# Side-chain changes in a nanobody designed against GrlR

The target is the T3SS negative regulator GrlR from Propionispira: MEKSLWSVDFHSHDLSFGSGIVAFIENTVVGGDLSFYYVGTYSEKNDELSATVTITQFSPGISVFGQLKECTVIITGKRENSKISFSGYVDQHPELEVVAYMEKLTNI

The starting nanobody, numbered sequentially along its chain like the target, is: QVQLVESGGGLVQAGGSLRLSCAASGRTTGFKLGGWFRQAPGKEREFVAVVTWSGSYTDYAHSVKGRFTISRDNAKNTVYLQMNSLKPEDTAVYYCAVQRKNDYGGDEEYWGQGTQVTVSS

A model of the two together, with the target as the first chain:
């Protein structure tokens, strides 16, 4: 996947609950929003992506992750041109489903 | 602008119960999460409970699970915390918080001023 910067919008339980910025750099995915930063790895095969991303709270605040200041999301997604749809779950709370919609902003 | 006003705190003996209320006013559309936090003297603020505004998901700190129940009333824009089987360790200032999505898709977070809960042995 090319080095690039993307917007992301997070959803869980039919609620949009965050938006941020993500960069894909080689095998690494990094990003953040107002309360959390993201660091993880990803792989791509034929427009399908798999990622394991650690999400860590850096600013105090209310969160669907509740007591967890740090959690791991396990997500898979499909890329269609400049858009990616991810879905998955929180490893520590598998009942907490996550959907993310991403749009490409620029190449780096 | 959202204003949050907590009520229901006070002094109670161990084993007792209290119900905290958090009434929201102002721009009360687009609420996503409601929650309760607490801070004891000399300690960092800690998570107590969270609920999605739809009611589809709740979570609790391990120390209160089974004793505390978070809920909400959509008609009153109010978040509640029912606290049963109270212990001296529950003594703290309890803060309400809500998260909402503003008209531009951004997230906003609001906090109340806090209400004192004191549990005597």

All structures and binding effects described here are computed predictions, not experimental measurements.

## 1. L33Y

Predicted binding after L33Y is far worse than that of the starting design, which remains the running best. The binder's L33, in CDR1, rests against I62, S63 and V64 in a target loop. With tyrosine the complex cannot be modelled reliably, perhaps because a long, rigid ring does not fit where leucine does.

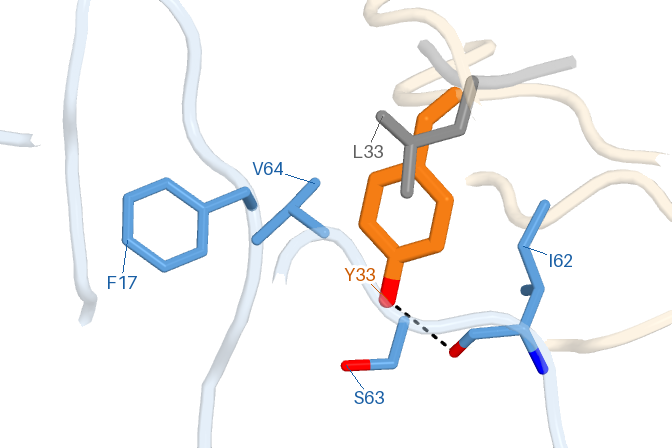
L33Y beside target F17, I62, S63 and V64, with the old side chain gray, the new one orange and target residues blue. Dashes in these pictures mark polar contacts in a single prediction; only those that persist from model to model count as bonds in the text.

## 2. E109Y

For the E109Y mutant, predicted affinity falls, and the change is dropped. The CDR3 glutamate lies against target G61 and I62 and hydrogen-bonds to the I62 backbone. The mutant has no dependable binding geometry, but tyrosine plausibly cannot reproduce that bond.

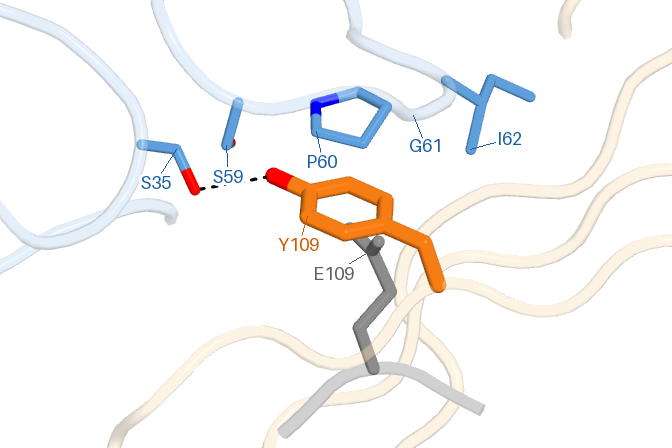
E109Y with target S35, S59, P60, G61 and I62.

## 3. A97P

The A97P mutant is predicted to be a roughly equivalent binder, and alanine is retained. Both residues contact target I62 from the base of CDR3, suggesting that either small nonpolar side chain serves.

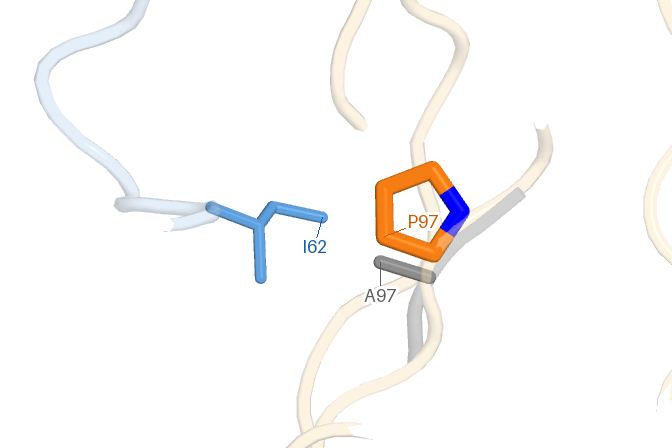
A97P beside target I62.

## 4. K32V/L33E/Y57F/E109S

In the model, K32V/L33E/Y57F/E109S makes the nanobody bind far worse, and the set is discarded. No reliable complex emerges. The changes remove the side chains at binder positions 32 and 109 that bond to the target backbone at S16 and I62, strip the hydroxyl from binder Y57, and put a charge where L33 meets target I62 and V64. Their effects cannot be separated.

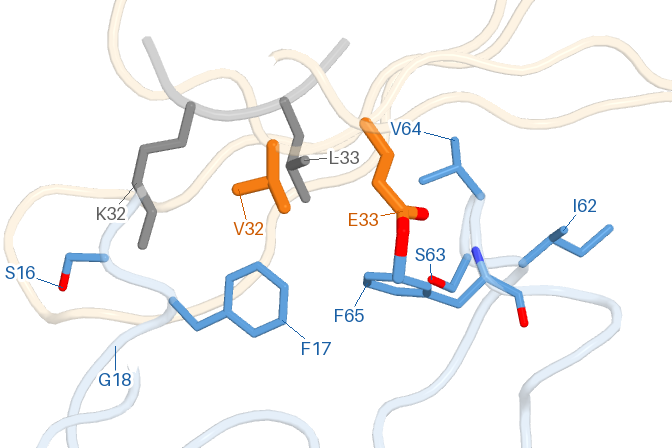
L33E and K32V with target S16, F17, G18 and I62 to F65.

## 5. Y57W

The Y57W mutant looks like an improvement in predicted binding and becomes the running best. In CDR2, tyrosine touches target H13, V64 and L96; tryptophan keeps these partners and also reaches F65 and G66. Nearby, binder T52 now meets target H13, while binder D59 contacts target G66 and bonds to the Q67 backbone. The broader indole ring probably covers this largely nonpolar patch more fully.

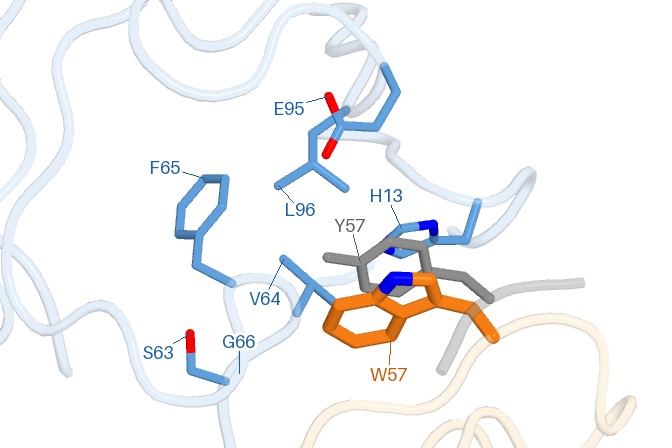
Y57W with target H13, S63 to G66, E95 and L96.

## 6. V50T/A97Q/V98W/Q99W

Predicted binding after V50T/A97Q/V98W/Q99W is sharply reduced, so the Y57W design stands. Binder A97 sits against target I62, which V50 in CDR2 and V98 and Q99 in CDR3 only graze. The mutant cannot be placed with confidence. Crowding around I62 by glutamine and the tryptophans is a possible cause, though no single change can be blamed.

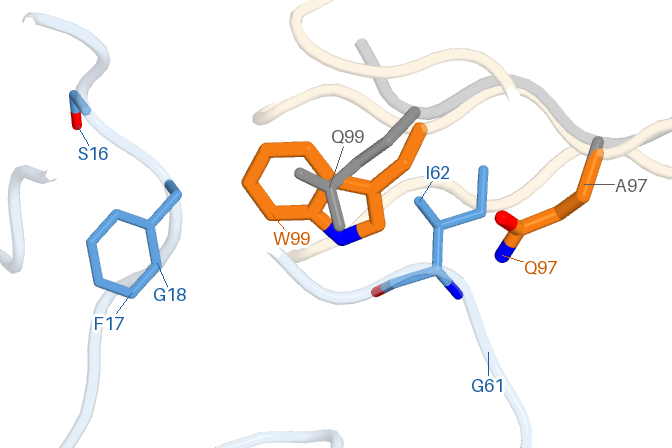
Q99W and A97Q, overlaid on the earlier design's pose, with target S16, F17, G18, G61 and I62.

## 7. L33I/D59L/V98I/Q99H

Binding after L33I/D59L/V98I/Q99H is computed to be far worse than that of the running best, and none of these changes is kept. The bound arrangement is uncertain. Isoleucine alters the shape presented to target I62, S63 and V64, and leucine at binder position 59 cannot form aspartate's bond to the target Q67 backbone. Either might matter, as might the CDR3 changes at the margin of the interface.

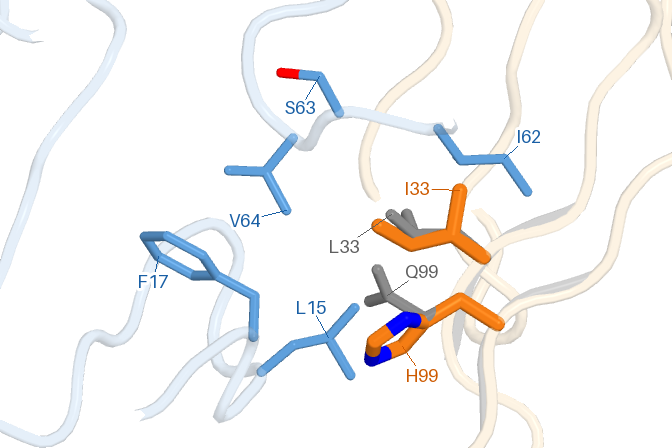
L33I and Q99H, overlaid on the earlier design's pose, with target L15, F17 and I62 to V64.

## 8. L33N

For L33N, predicted affinity falls steeply, and leucine stays. Asparagine is close to leucine in size but polar, and no credible complex is obtained. Taken with L33Y, this suggests that the surface around target I62 and V64 needs a partner that is both nonpolar and of moderate size.

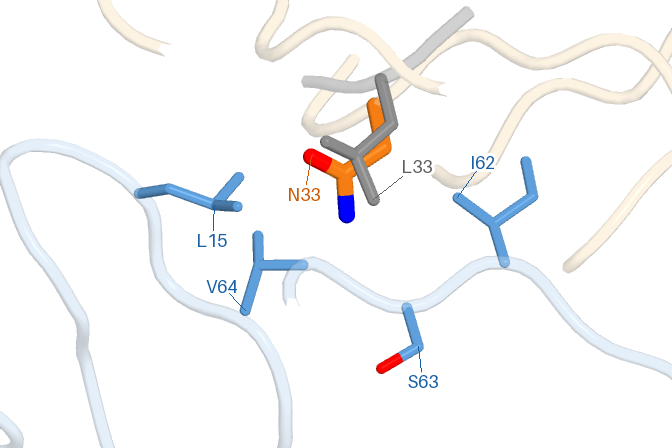
L33N with target L15, I62, S63 and V64.

## 9. T52Y/S54T/Q99L/D107L

The T52Y/S54T/Q99L/D107L mutant is predicted to be an improved binder and becomes the running best. In CDR2, T52 touches only target H13 and L15, whereas tyrosine also reaches S12, F17 and L96 and hydrogen-bonds to S12 and the V64 backbone. Binder S54 has no lasting partner, but threonine lies against target L15 and bonds to D14. In CDR3, leucines replace polar residues that only skim the target, with L99 meeting target I62 and L107 meeting target F17.

Binder W57 trades target H13 and V64 for H93 and a hydrogen bond to E95, and framework W111 reaches target I62. Better coverage of nonpolar surface probably helps, but the gain belongs to the set as a whole.

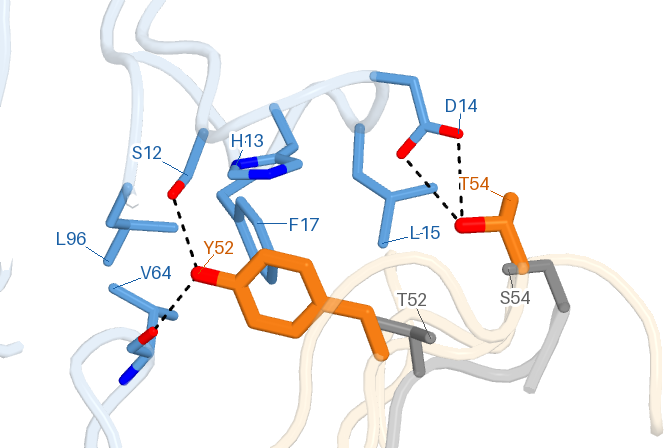
T52Y and S54T with target S12 to L15, F17, V64 and L96.

## 10. Y52T/T54S/K101R/L107N

Modelling indicates that Y52T/T54S/K101R/L107N makes the nanobody bind far worse, and the running best is unchanged. The CDR2 reversions leave T52 just brushing target L15 and S54 without a stable contact, while binder W57 loses target G66 and its bond to E95. In CDR3, R101 bonds to target S16 as lysine does, and N107 exchanges packing against target F17 for a bond to its backbone. That bond evidently does not offset the combined losses.

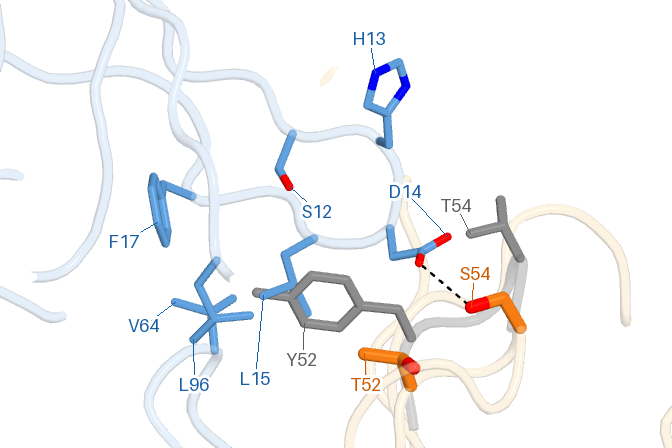
Y52T and T54S with target S12 to L15, F17, V64 and L96.

## 11. K32T

The K32T mutant appears to be a step forward in predicted affinity and is carried on as the running best. Threonine in CDR1 keeps the contact with target F17 but gives up lysine's bond to the S16 backbone. In CDR3, K101 now rests against target S16, and G105 forms a backbone-to-backbone hydrogen bond with target S19. Binder W57 adds packing against target E95, although binder L33 loses target I62 and Y52 loses target S12. The shorter side chain may let CDR3 settle against the target strand.

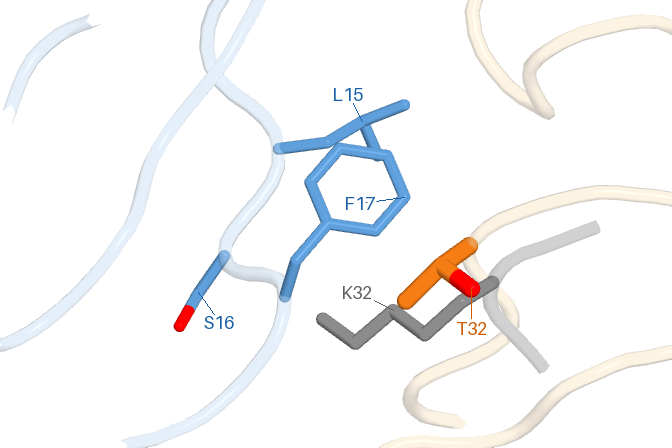
K32T with target L15, S16 and F17.

## 12. D59E

Predicted binding after D59E is greatly reduced, and aspartate is retained. Glutamate preserves the contact with target G66 and the bond to the Q67 backbone, and adds hydrogen bonds to target Q67 and H93. Binder K101 gains a bond to target S16, while binder S56 loses target H13. These mostly richer contacts do not explain the decline.

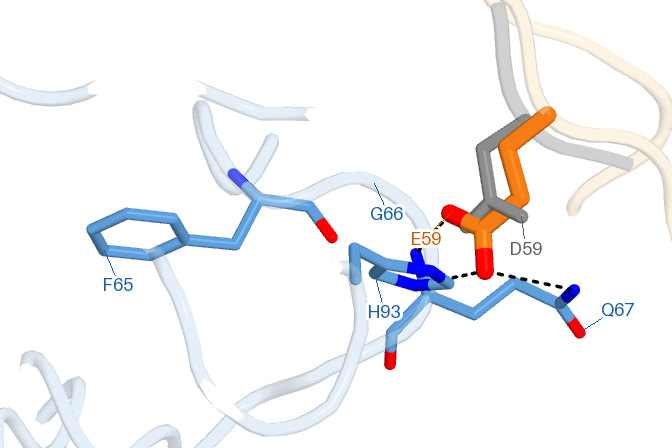
D59E with target F65, G66, Q67 and H93.

## 13. L33F/Y52V/G105E/L107Y

Binding after L33F/Y52V/G105E/L107Y is expected to be far worse than that of the running best, and the mutant is set aside. It yields no trustworthy complex. Rings replace the leucines facing target V64 and F17, valine removes the broadly engaged Y52 ring, and glutamate replaces the glycine paired with target S19. Any of these could contribute.

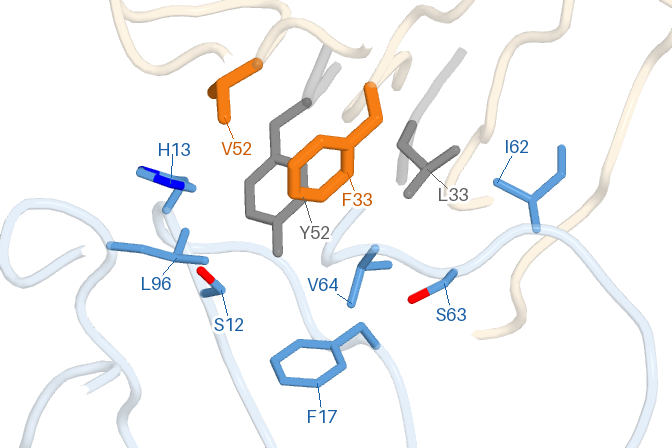
Y52V and L33F with target S12, H13, F17, I62 to V64 and L96.

## 14. T32S/Y52D/W57T/L99P

For T32S/Y52D/W57T/L99P, computed affinity falls sharply, and the changes are not kept. The model finds no convincing way to seat this mutant. Both CDR2 rings that meet target L96 give way to small polar residues, and the side chains facing target F17 and I62 from binder positions 32 and 99 shrink. Lost nonpolar surface is a likely explanation, though it cannot be assigned to one position.

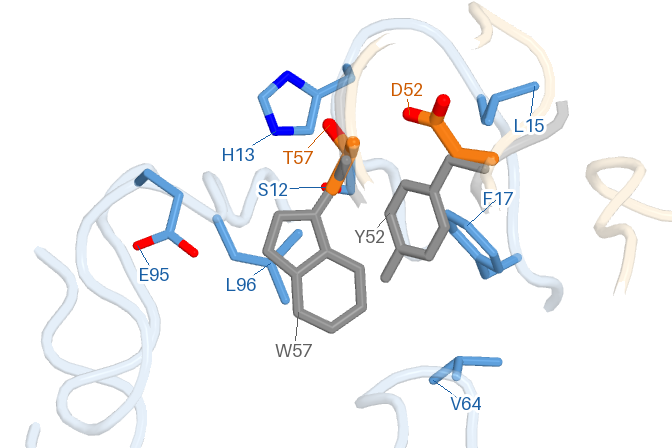
W57T and Y52D, overlaid on the earlier design's pose, with target S12, H13, L15, F17, V64, E95 and L96.

## 15. Y52T

The Y52T mutant is predicted to be a severely impaired binder, so tyrosine stays. Threonine retains only target H13, losing L15, F17, L96 and the bond to the V64 backbone. Binder W57 also loses target H93 and its bond to E95, and binder S56 loses target H13. New contacts from binder L33 to target F17, I62 and S63 do not compensate. This isolated reversion suggests that Y52 matters because it bridges the target's strand and loops.

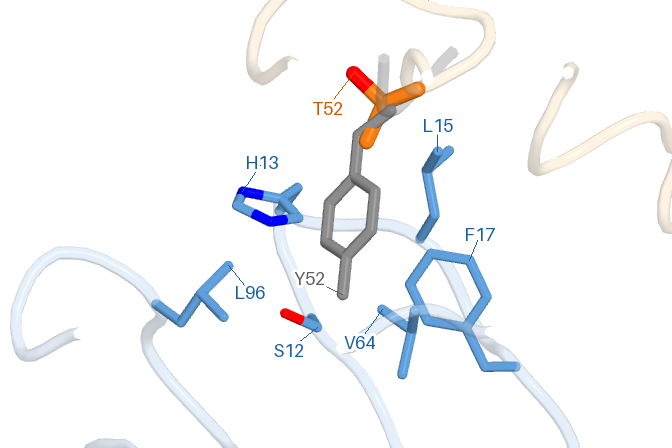
Y52T with target S12, H13, L15, F17, V64 and L96.

## 16. W57Y

According to the model, W57Y makes the nanobody bind worse, and tryptophan is kept. Tyrosine still touches target E95 and L96 but loses F65, G66, H93 and the hydrogen bond to E95, while binder S56 gains a bond to target H13. The larger ring is thus favored in both backgrounds tested, probably for its reach.

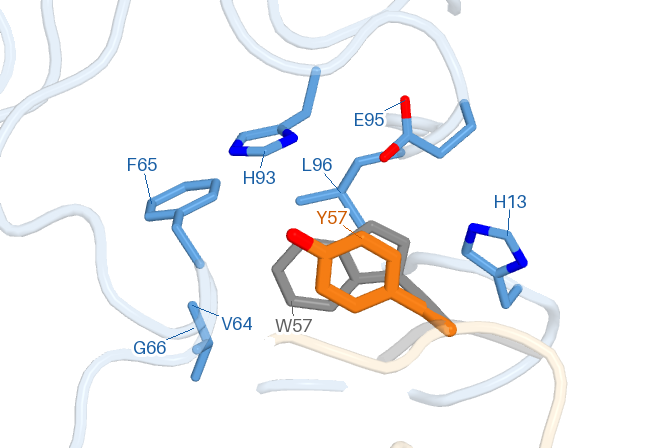
W57Y with target H13, V64 to G66, H93, E95 and L96.

## 17. L107F

The L107F mutant looks like a large step backward in predicted binding and is not adopted. Phenylalanine keeps target F17 and adds G18, and binder L33 and K101 gain a contact with target I62 and a bond to target S16, respectively. However, binder L99 loses target I62, and the backbone bond between binder G105 and target S19 disappears. The bulkier ring may push CDR3 out of position.

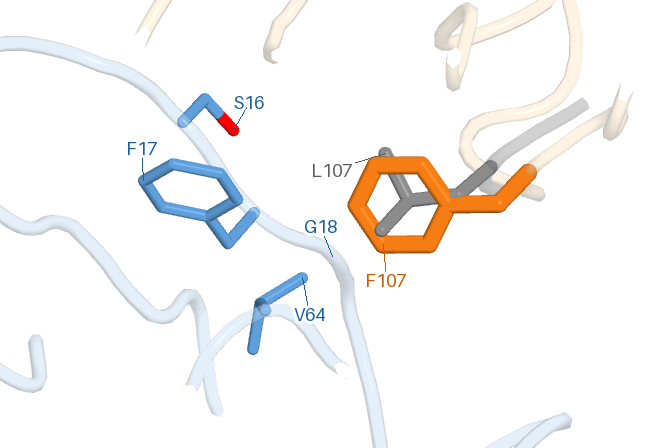
L107F with target S16, F17, G18 and V64.

## 18. T32V

Predicted binding after T32V is essentially unchanged, and threonine remains. Valine contacts target F17 as threonine does. Binder D59 and K101 gain bonds to target Q67 and S16, respectively, while binder E109 loses target G61. The compact, branched shape at position 32 seems to matter more than the hydroxyl.

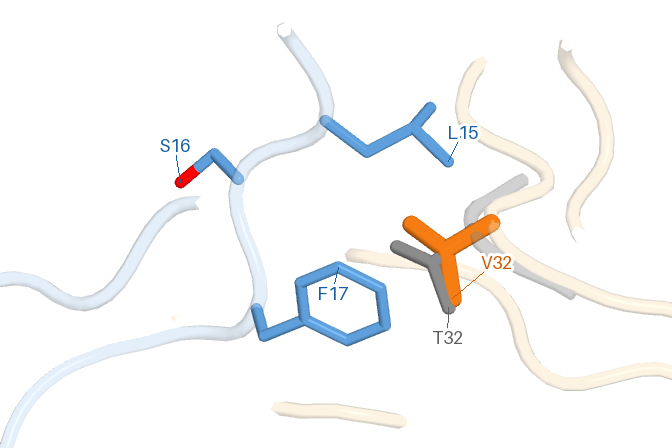
T32V with target L15, S16 and F17.

## What the target wants from a binder

The best design overall carries K32T/T52Y/S54T/Y57W/Q99L/D107L. It has a confidently modelled interface and is predicted to bind far better than the starting nanobody.

Its sequence is: QVQLVESGGGLVQAGGSLRLSCAASGRTTGFTLGGWFRQAPGKEREFVAVVYWTGSWTDYAHSVKGRFTISRDNAKNTVYLQMNSLKPEDTAVYYCAVLRKNDYGGLEEYWGQGTQVTVSS

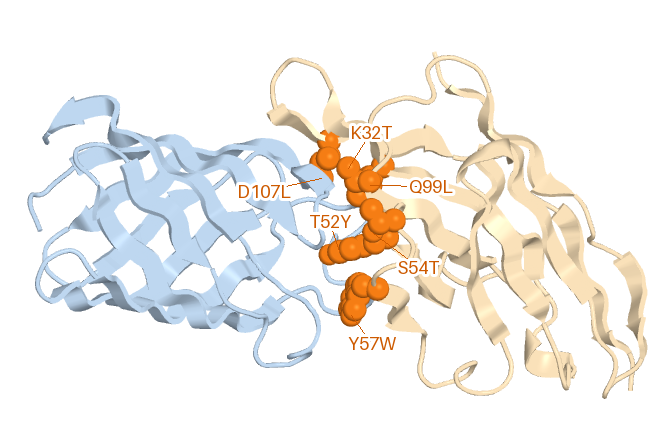
The whole final complex, with the target pale blue, the binder pale orange and side chains that differ from the start as orange spheres.

The predictions favor large aromatic residues in CDR2. Binder Y52 spans target H13, L15, F17 and L96 and bonds to the V64 backbone, while binder W57 covers target F65, G66, H93, E95 and L96. Reverting either one lowers predicted affinity.

Around target F17, the predictions favor compact side chains: threonine or valine at binder position 32, and leucine rather than phenylalanine at 107. The target loop from G61 to Q67 is best met by leucine at binder position 33, alanine or proline at 97, glutamate at 109 and aspartate at 59, with framework F37, F47 and W111 in support. Binder T54 and L99 add contacts with target L15 and I62, although neither is tested alone.

The predictions argue against a bulky or polar residue at binder position 33, tyrosine at 109 and glutamate at 59. As D59E shows, additional hydrogen bonds do not by themselves signal better predicted binding.